Designing a minibinder against an oomycete profilin

The target is profilin from Oomycota: MEGKTLRAANSSSNVLTDDASNNVTATEPVTLASLQESIKVHSEWVKHVVFDGEGKILASNVKPLEGEVAAFLKLFNKREDTMASGIVLLNEQYDVHRFHPPLVYGRRGDPSQEEGEGIAVCKVTQGSRTLCCLITYVYPTLSARAVPQLKEFCETQCKLL

The starting design is a 63-residue minibinder: MKKLIEEIEKILEEFGDESSYLLYMDLVQYPKMSKEEIEEIVKLIPNPKYQKELLEFLKKIAQ

Modelled complex:
């Protein structure tokens, strides 16, 4: 079982490279503009907030309320605190179901209702630099789709910004 | 239902075993699924630990 390793086929020979500049294996510079464009590919992400380790928002389609981003920065500090506090975004309370760095994720709303909303946060560090991305998603988007997409986005985009 | 199973199969193919627990969370989020449908989906989960956790969740919601 090679689940602990990245896909050995992360090369330019994959059909994933539709771009003439060969963007899968040849690492193009990641800019804020290109990162924002890559977010658009994930139409199932209802809300997103990309922020740095100081709490500065770098990209977002929502405006978090005062204190919310500062609280997001603490989500990876201590499992017990995070499980107890949950996540608050736009004054909506989400329960945390999993503390599994570099990921924290959960949901709000009645799981038997179409109104439920999943939330996930991923933290990446490159040297002394920290970036985080928070997303939400709603029915019919599966957490099993959105959360790994978020992790991959953070590894391939946020980490290289 | 067939569309959901196909999506789950694609997710498992693309992301592997790390998706098993997340599928557990999704079944809580997916409205109007019957016990039979959930049991069918449970069989798709490759990790026995998370398969067991999902079955225990099913017992909880059946009460």
């Amino acid at each position: 079982m090679e689940g602990k390793t990245l896909r050995a086929a992360n090369s330019s020979s994959n059909v994933l490279t539709d771009d003439a500049s060969n963007n899968v294996t040849a690492t193009e510079p990641v800019t804020l503009a290109s990162l924002q464009e890559s977010i658009k590919v994930h139409s199932e992400w209802v809300k997103h907030v990309v922020f740095d380790g100081e709490g500065k928002i770098l990209a977002s389609n929502v405006k978090p309320l005062e204190g919310e981003v500062a609280a997001f920065l603490k989500l990876f500090n201590k499992r017990e605190d995070t499980m107890a506090s949950g996540i608050v975004l736009l004054n909506e309370q989400y329960d945390v179901h999993r503390f599994h760095p570099p990921l924290v994720y959960g949901r709000r709303g009645d799981p038997s209702q179409e109104e439920g909303e999943g939330i996930a946060v991923c933290k990446v560090t490159q040297g002394s630099r920290t970036l985080c991305c928070l997303i939400t998603y709603v029915y019919p988007t599966l957490s099993a789709r959105a959360v790994p997409q978020l992790k991959e986005f953070c590894e391939t985009q946020c980490k290289l910004l | 239902m067939k569309k959901l199973i196909e999506e789950i199969e694609k997710i498992l193919e693309e992301f592997g075993d790390e998706s098993s627990y997340l599928l557990y969370m999704d079944l809580v989020q997916y409205p109007k699924m019957s016990k039979e449908e959930i049991e069918e989906i449970v069989k798709l989960i490759p990790n026995p630990k998370y398969q067991k956790e999902l079955l225990e969740f099913l017992k909880k919601i059946a009460q």

All structures and effects described here come from computation, and none has been measured in an experiment.

The first mutant is P31G. P31, on the binder's second helix, rests against the target's Q113, E114 and Y139. The substitution is predicted to weaken binding, and the complex has no reliable pose. Glycine has no side chain to offer, so losing the proline ring probably removes useful packing.

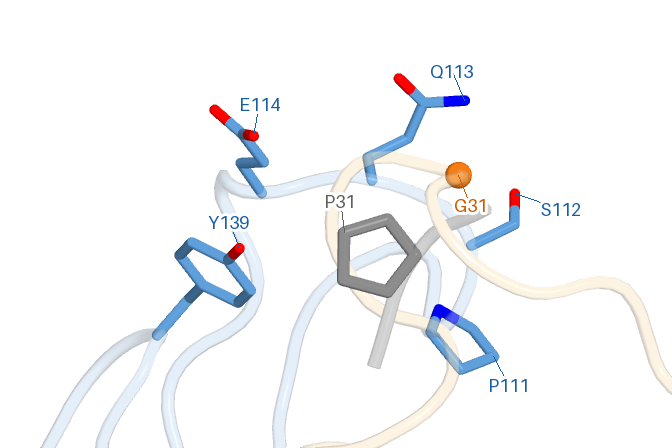
P31G laid onto the earlier pose near target residues Q113, E114 and Y139, with the old side chain in gray, the new one in orange and the target's residues in blue. These views use one predicted model apiece and draw its polar contacts as dashes; the text follows the consensus of the predictions, so the two can differ.

L22H changes a leucine on the same helix that lies against the target's Y105, S143, A144, V147 and P148. This mutant is inferior by the score and cannot be placed with confidence. A rigid imidazole ring may fit poorly in the space the leucine occupies.

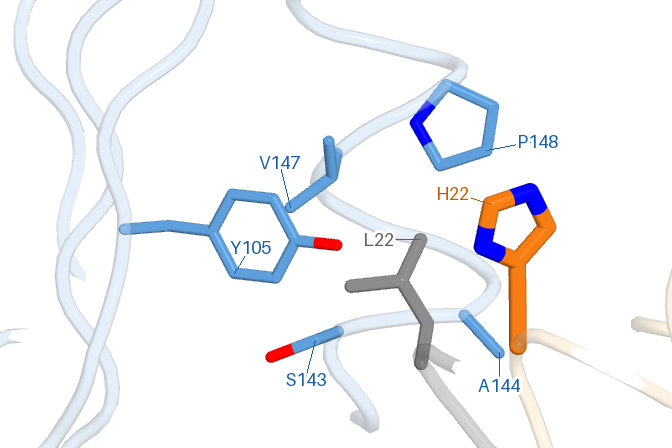
L22H with target residues Y105, S143, A144, V147 and P148.

D26S shortens a helix 2 aspartate that touches the target's L142 and S143 and hydrogen bonds to S143 and the backbone of S143 and A144. Predicted binding diminishes, and the pose becomes uncertain. A carboxylate suits exposed backbone NH groups, and serine probably lacks the reach and charge to replace it.

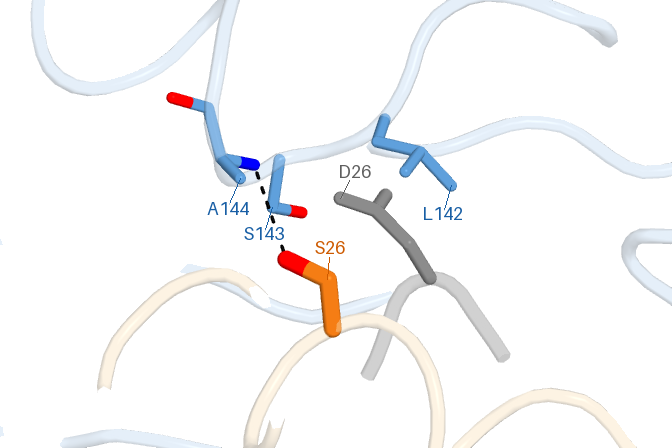
D26S with target residues L142, S143 and A144.

P31L replaces the proline that meets the target's Q113, E114 and Y139. It is predicted to strengthen binding greatly and becomes the baseline. The pose shifts, with L31 lying against the target's P111 and Y139. On helix 1, the binder's K3 reaches target P140 and its E7 reaches P140 and T141, while its Y21 and L22 give up some contacts. Leucine likely suits the nonpolar rings of proline and tyrosine, though the shift may also contribute.

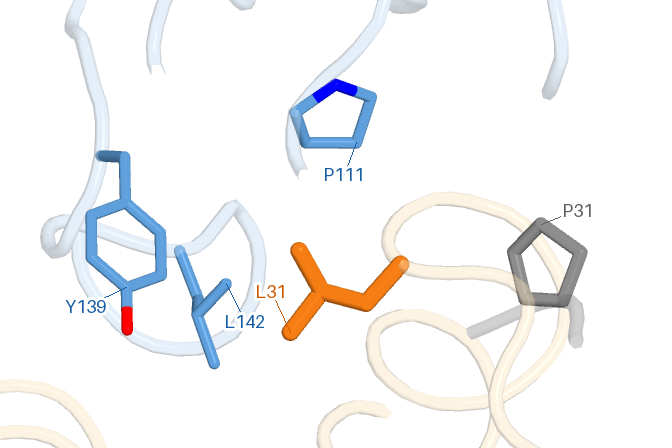
P31L, with the old binder laid onto the new pose, beside target residues P111, Y139 and L142.

I11L alters a helix 1 isoleucine in contact with the target's L142, A144 and R145. The mutant is far inferior by the score, with no dependable pose. The two side chains are equally large and similarly hydrophobic, which suggests that the position of the branch matters here.

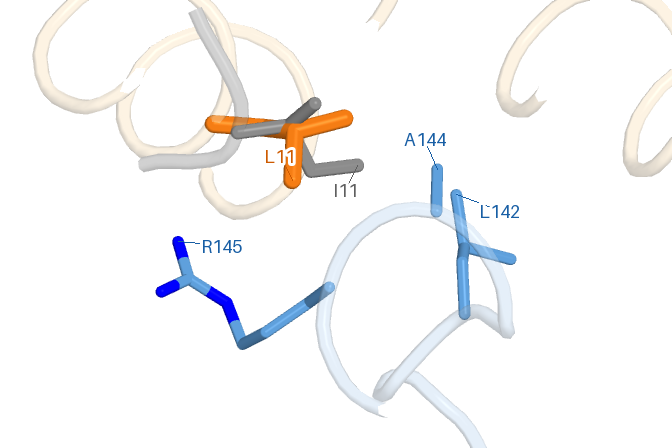
I11L with target residues L142, A144 and R145.

L31Y puts an aromatic ring in place of the leucine beside the target's P111 and Y139. Binding is predicted to weaken. Y31 keeps both partners and adds the target's L142, which the binder's Y30 loses. The larger ring may be displacing its neighbor without adding much overall.

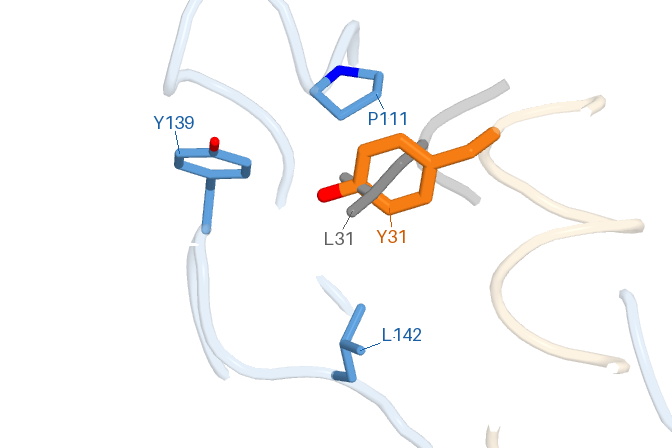
L31Y with target residues P111, Y139 and L142.

L31K gives that same leucine's place, against target P111 and Y139, to a charged residue. Predicted binding drops sharply. K31 leaves both rings for the target's D110, and the binder's Y30 loses target R107. The binder's Y21 gains a hydrogen bond to target R98, but this apparently cannot make up for the abandoned nonpolar patch.

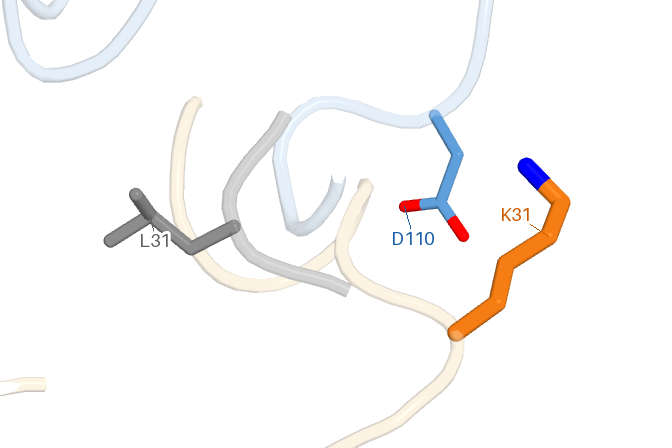
L31K, with the old binder laid onto the new pose, beside target residue D110.

D26Q swaps out the aspartate that bonds to the backbone of the target's S143 and A144. By the score it is far inferior, and no convincing pose emerges. Glutamine can hydrogen bond, but it is longer and neutral. Together with the serine result, this suggests that polarity alone is not enough.

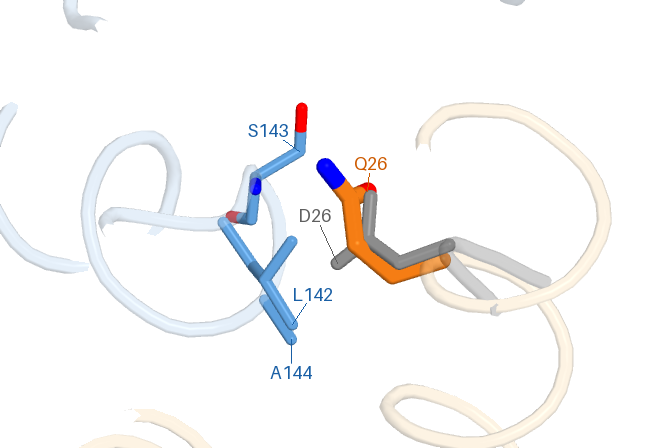
D26Q laid onto the earlier pose near target residues L142, S143 and A144.

The next mutant combines I11V, L27S and Y30R. I11 sits against the target's L142, A144 and R145, L27 only grazes L142, and Y30 contacts R107, P111 and L142. The combination is predicted to diminish binding greatly and leaves the pose unresolved. Two side chains shrink, and an arginine may end up near the target's positive R107, but the effects cannot be separated.

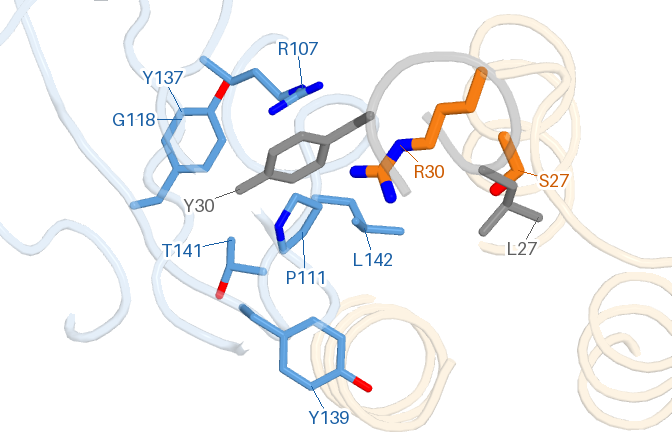
Y30R and L27S laid onto the earlier pose near target residues including R107, P111, Y139 and L142.

K3F replaces a lysine at the start of helix 1 that leans on the target's P140. The result is inferior by the score. F3 finds no lasting partner, and the binder's E7 loses target P140, T141 and its hydrogen bond to the L142 backbone. Helix 2 regains some contacts, but helix 1 seems to loosen from this target loop.

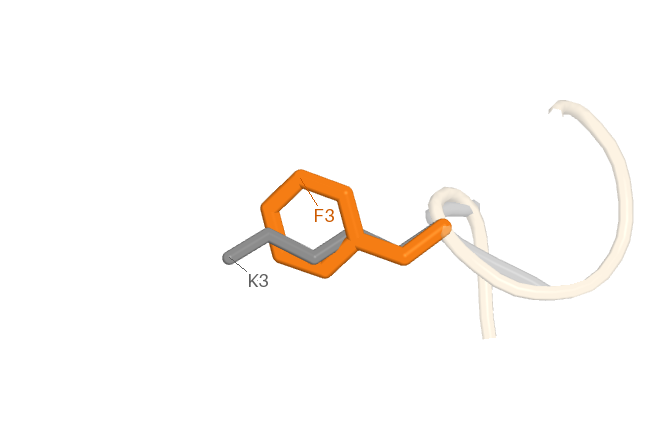
K3F, with the old binder laid onto the new pose and no target residue close enough to draw.

E7L, L27R and K32E come together. E7 lies along the target's P140, T141 and L142, bonds to the L142 backbone and forms a salt bridge with R145. L27 brushes target L142, and K32, in a binder loop, has no regular partner. Predicted binding is much weaker, with no trustworthy pose. Leucine cannot make the polar bonds of E7, a plausible cause, although the other substitutions may share responsibility.

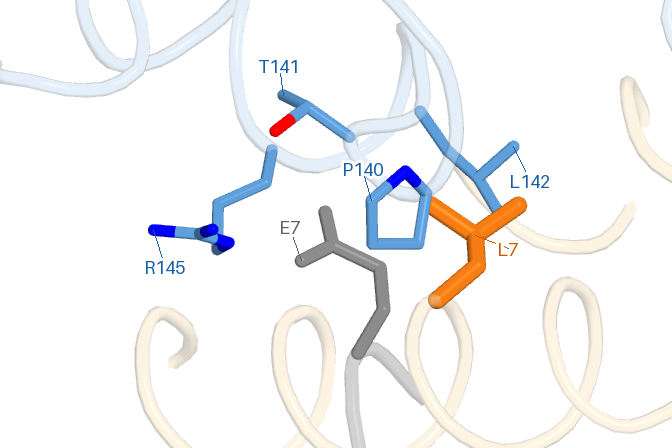
E7L laid onto the earlier pose near target residues P140, T141, L142 and R145.

L27I changes only the leucine that skims the target's L142. This mutant is far inferior by the score and lacks a reliable pose. So light a contact does not explain the result, though isoleucine's branch near the backbone might disturb helix 2.

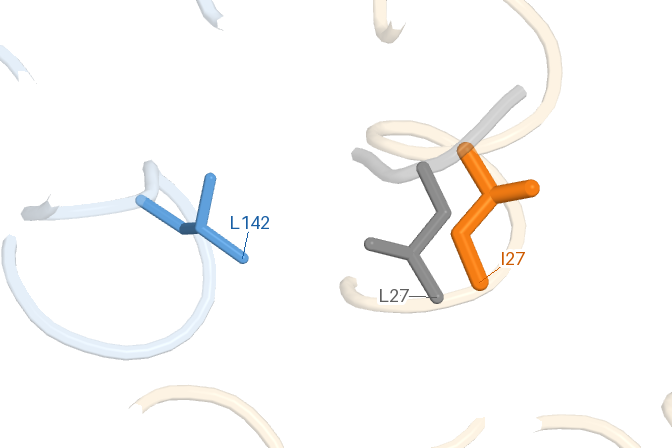
L27I with target residue L142.

L4Y, F15W and L31F enlarge three side chains. L4 is at the fringe of the target's Y139, P140 and L142, F15 lies on R145, P148 and Q149, and L31 meets P111 and Y139. Together they are predicted to weaken binding. Y4 settles on target P140 and L142, W15 trades R145 for E152, and F31 trades Y139 for L142. The binder's K3 and E7 both lose target P140, so the added bulk may simply rearrange the interface.

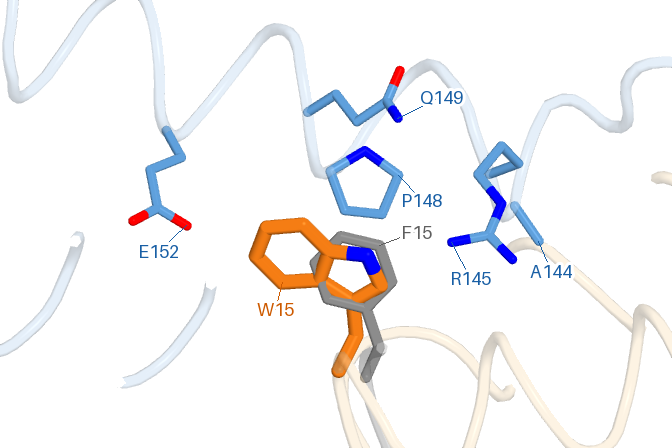
F15W with target residues A144, R145, P148, Q149 and E152.

S19W replaces a helix 2 serine that has no consistent contact with the target. It is predicted to boost binding and becomes the baseline. W19 lies on the target's P148 and K151, and the binder's L22 picks up target Y105, S143 and V147. The broad indole ring probably covers a stretch of target helix that serine could not reach.

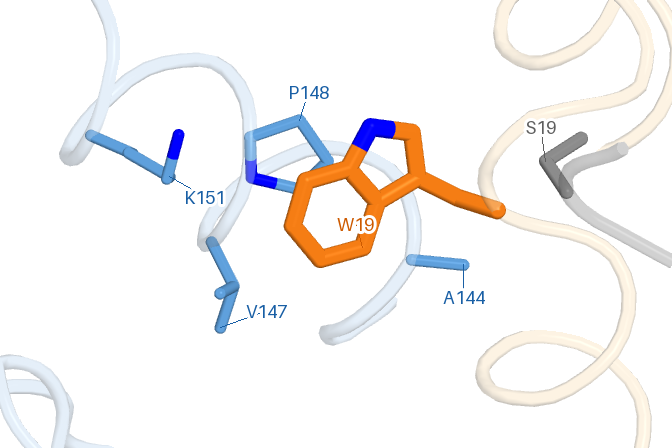
S19W with target residues A144, V147, P148 and K151.

F57Y adds a hydroxyl to a helix 4 residue that makes no sustained target contact. The score rates it far inferior. Y57 stays clear of the target too, so the contacts offer no explanation. An effect on the binder's own packing is possible.

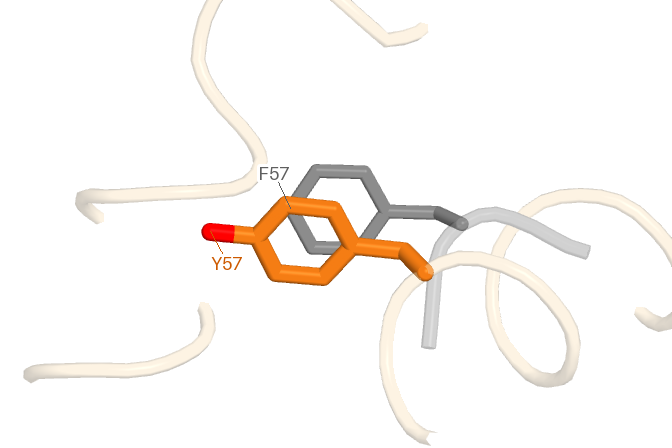
F57Y, with no target residue close enough to draw.

Another mutant joins E14M, L22F and L31E. E14 forms a salt bridge with the target's R145 and a hydrogen bond with Q149, L22 touches Y105, S143, A144 and V147, and L31 touches Y139. Binding is predicted to weaken severely, and the binder has no settled placement. Removing a salt bridge, adding a ring at position 22 and putting a charge by a nonpolar patch could each be responsible.

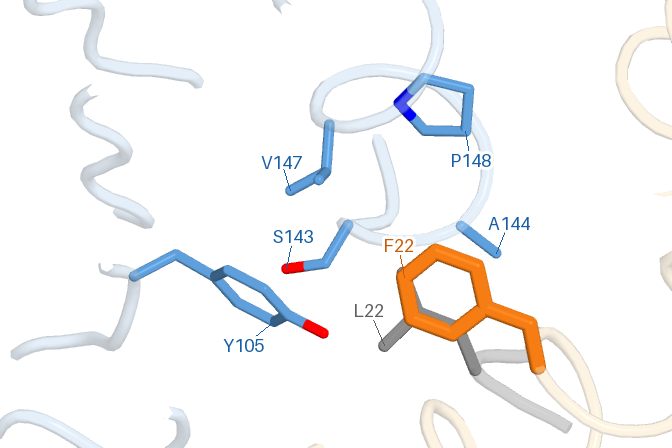
L22F with target residues Y105, S143, A144, V147 and P148.

L12F, L22D and M25D follow. L12 on helix 1 and M25 on helix 2 have no stable target contacts in the baseline, while L22 touches the target's Y105, S143, A144 and V147. The mutant is superior by the score, and all three substitutions enter the baseline. D22 forms a salt bridge with target R98 and a hydrogen bond with Y105, D25 pairs with target R107, and F12 stays off the interface. The binder's Y30 gains hydrogen bonds to the backbone of target G116 and E117, while W19 loses target K151. Matching acids to the arginines on the target's strands is a likely benefit, but no substitution is tested alone.

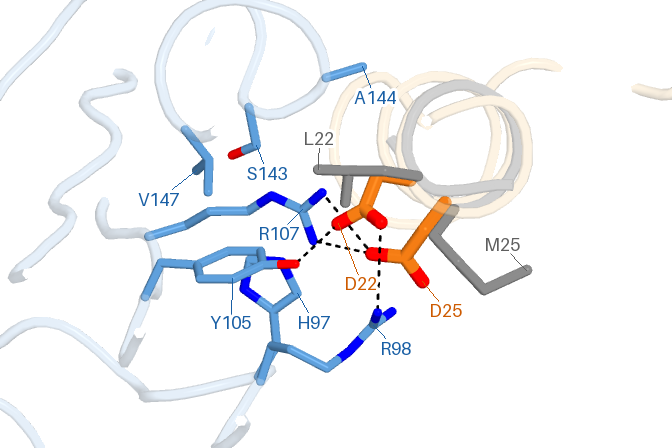
L22D and M25D with target residues including R98, Y105, R107 and A144.

E7Q, E14R and L31F change both glutamates that form salt bridges with the target's R145, along with the leucine against P111 and Y139. The predicted loss of binding is large. Q7 bonds to the backbone of target P140 and L142, R14 pairs with target E152, and F31 leaves P111 for P140 and L142 while keeping Y139. Losing both bridges to R145 may outweigh the new contacts, though the ring at position 31 could also contribute.

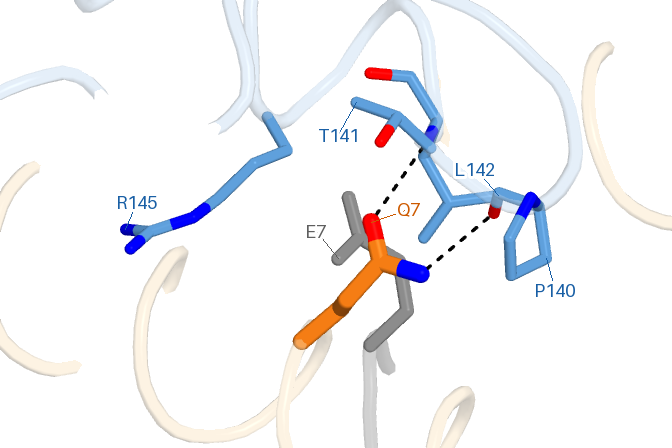
E7Q with target residues P140, T141, L142 and R145.

D26L replaces the aspartate that now forms a salt bridge with the target's R107 as well as bonding to the S143 and A144 backbone. It is predicted to diminish binding drastically, and no pose is well supported. Leucine can make none of these bonds, so all three replacements at this position point to a need for the short carboxylate.

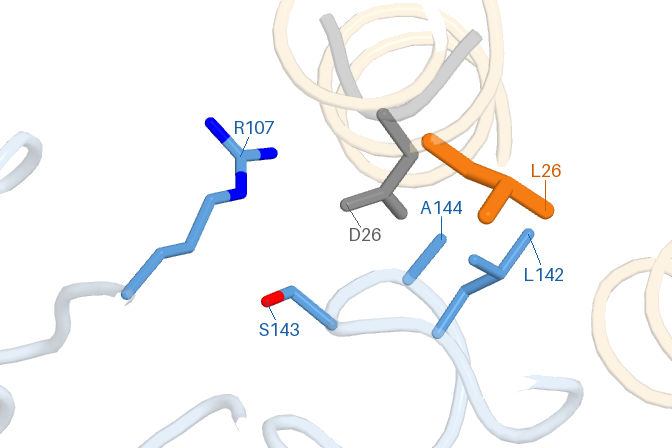
D26L laid onto the earlier pose near target residues R107, L142, S143 and A144.

The best design carries L12F, S19W, L22D, M25D and P31L. It is far superior to the start by the score, and its interface is predicted with confidence.

Its sequence is: MKKLIEEIEKIFEEFGDEWSYDLYDDLVQYLKMSKEEIEEIVKLIPNPKYQKELLEFLKKIAQ

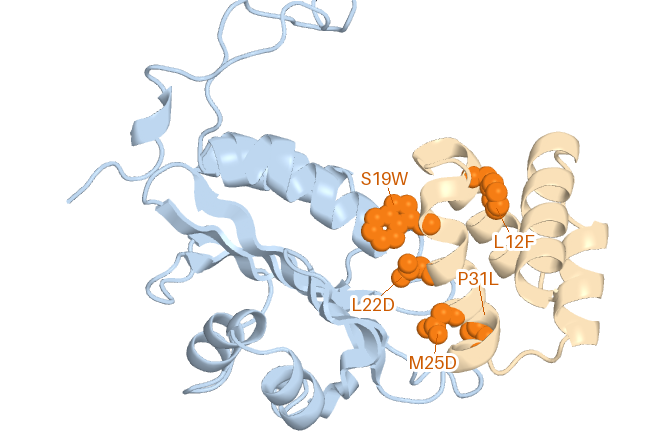
The final complex, with the target in pale blue, the binder in pale orange and the side chains that differ from the start as orange spheres.

The predictions favor a binder whose first two helices grip the target from Y139 to Q149 and meet its arginines with acids. The binder's D26 has the clearest support, bonding to the backbone of target S143 and A144 and pairing with R107. Its E7 and E14 face target R145, and its D22 and D25 face R98 and R107, although the evidence for these four comes from combined substitutions.

Around those charges, the predictions favor nonpolar side chains of particular shapes. The binder's L31 fits target P111 and Y139, its I11 fits A144 and R145, and its F15 and W19 cover P148. Its Y30 adds packing and backbone hydrogen bonds around target G116, and its K3 rests on P140. The predictions argue against replacing D26, putting glycine, a charge or an aromatic ring at position 31, or placing a ring at position 3 or 22. Even conservative swaps call for caution, since I11L, L27I and F57Y are each predicted to weaken binding greatly.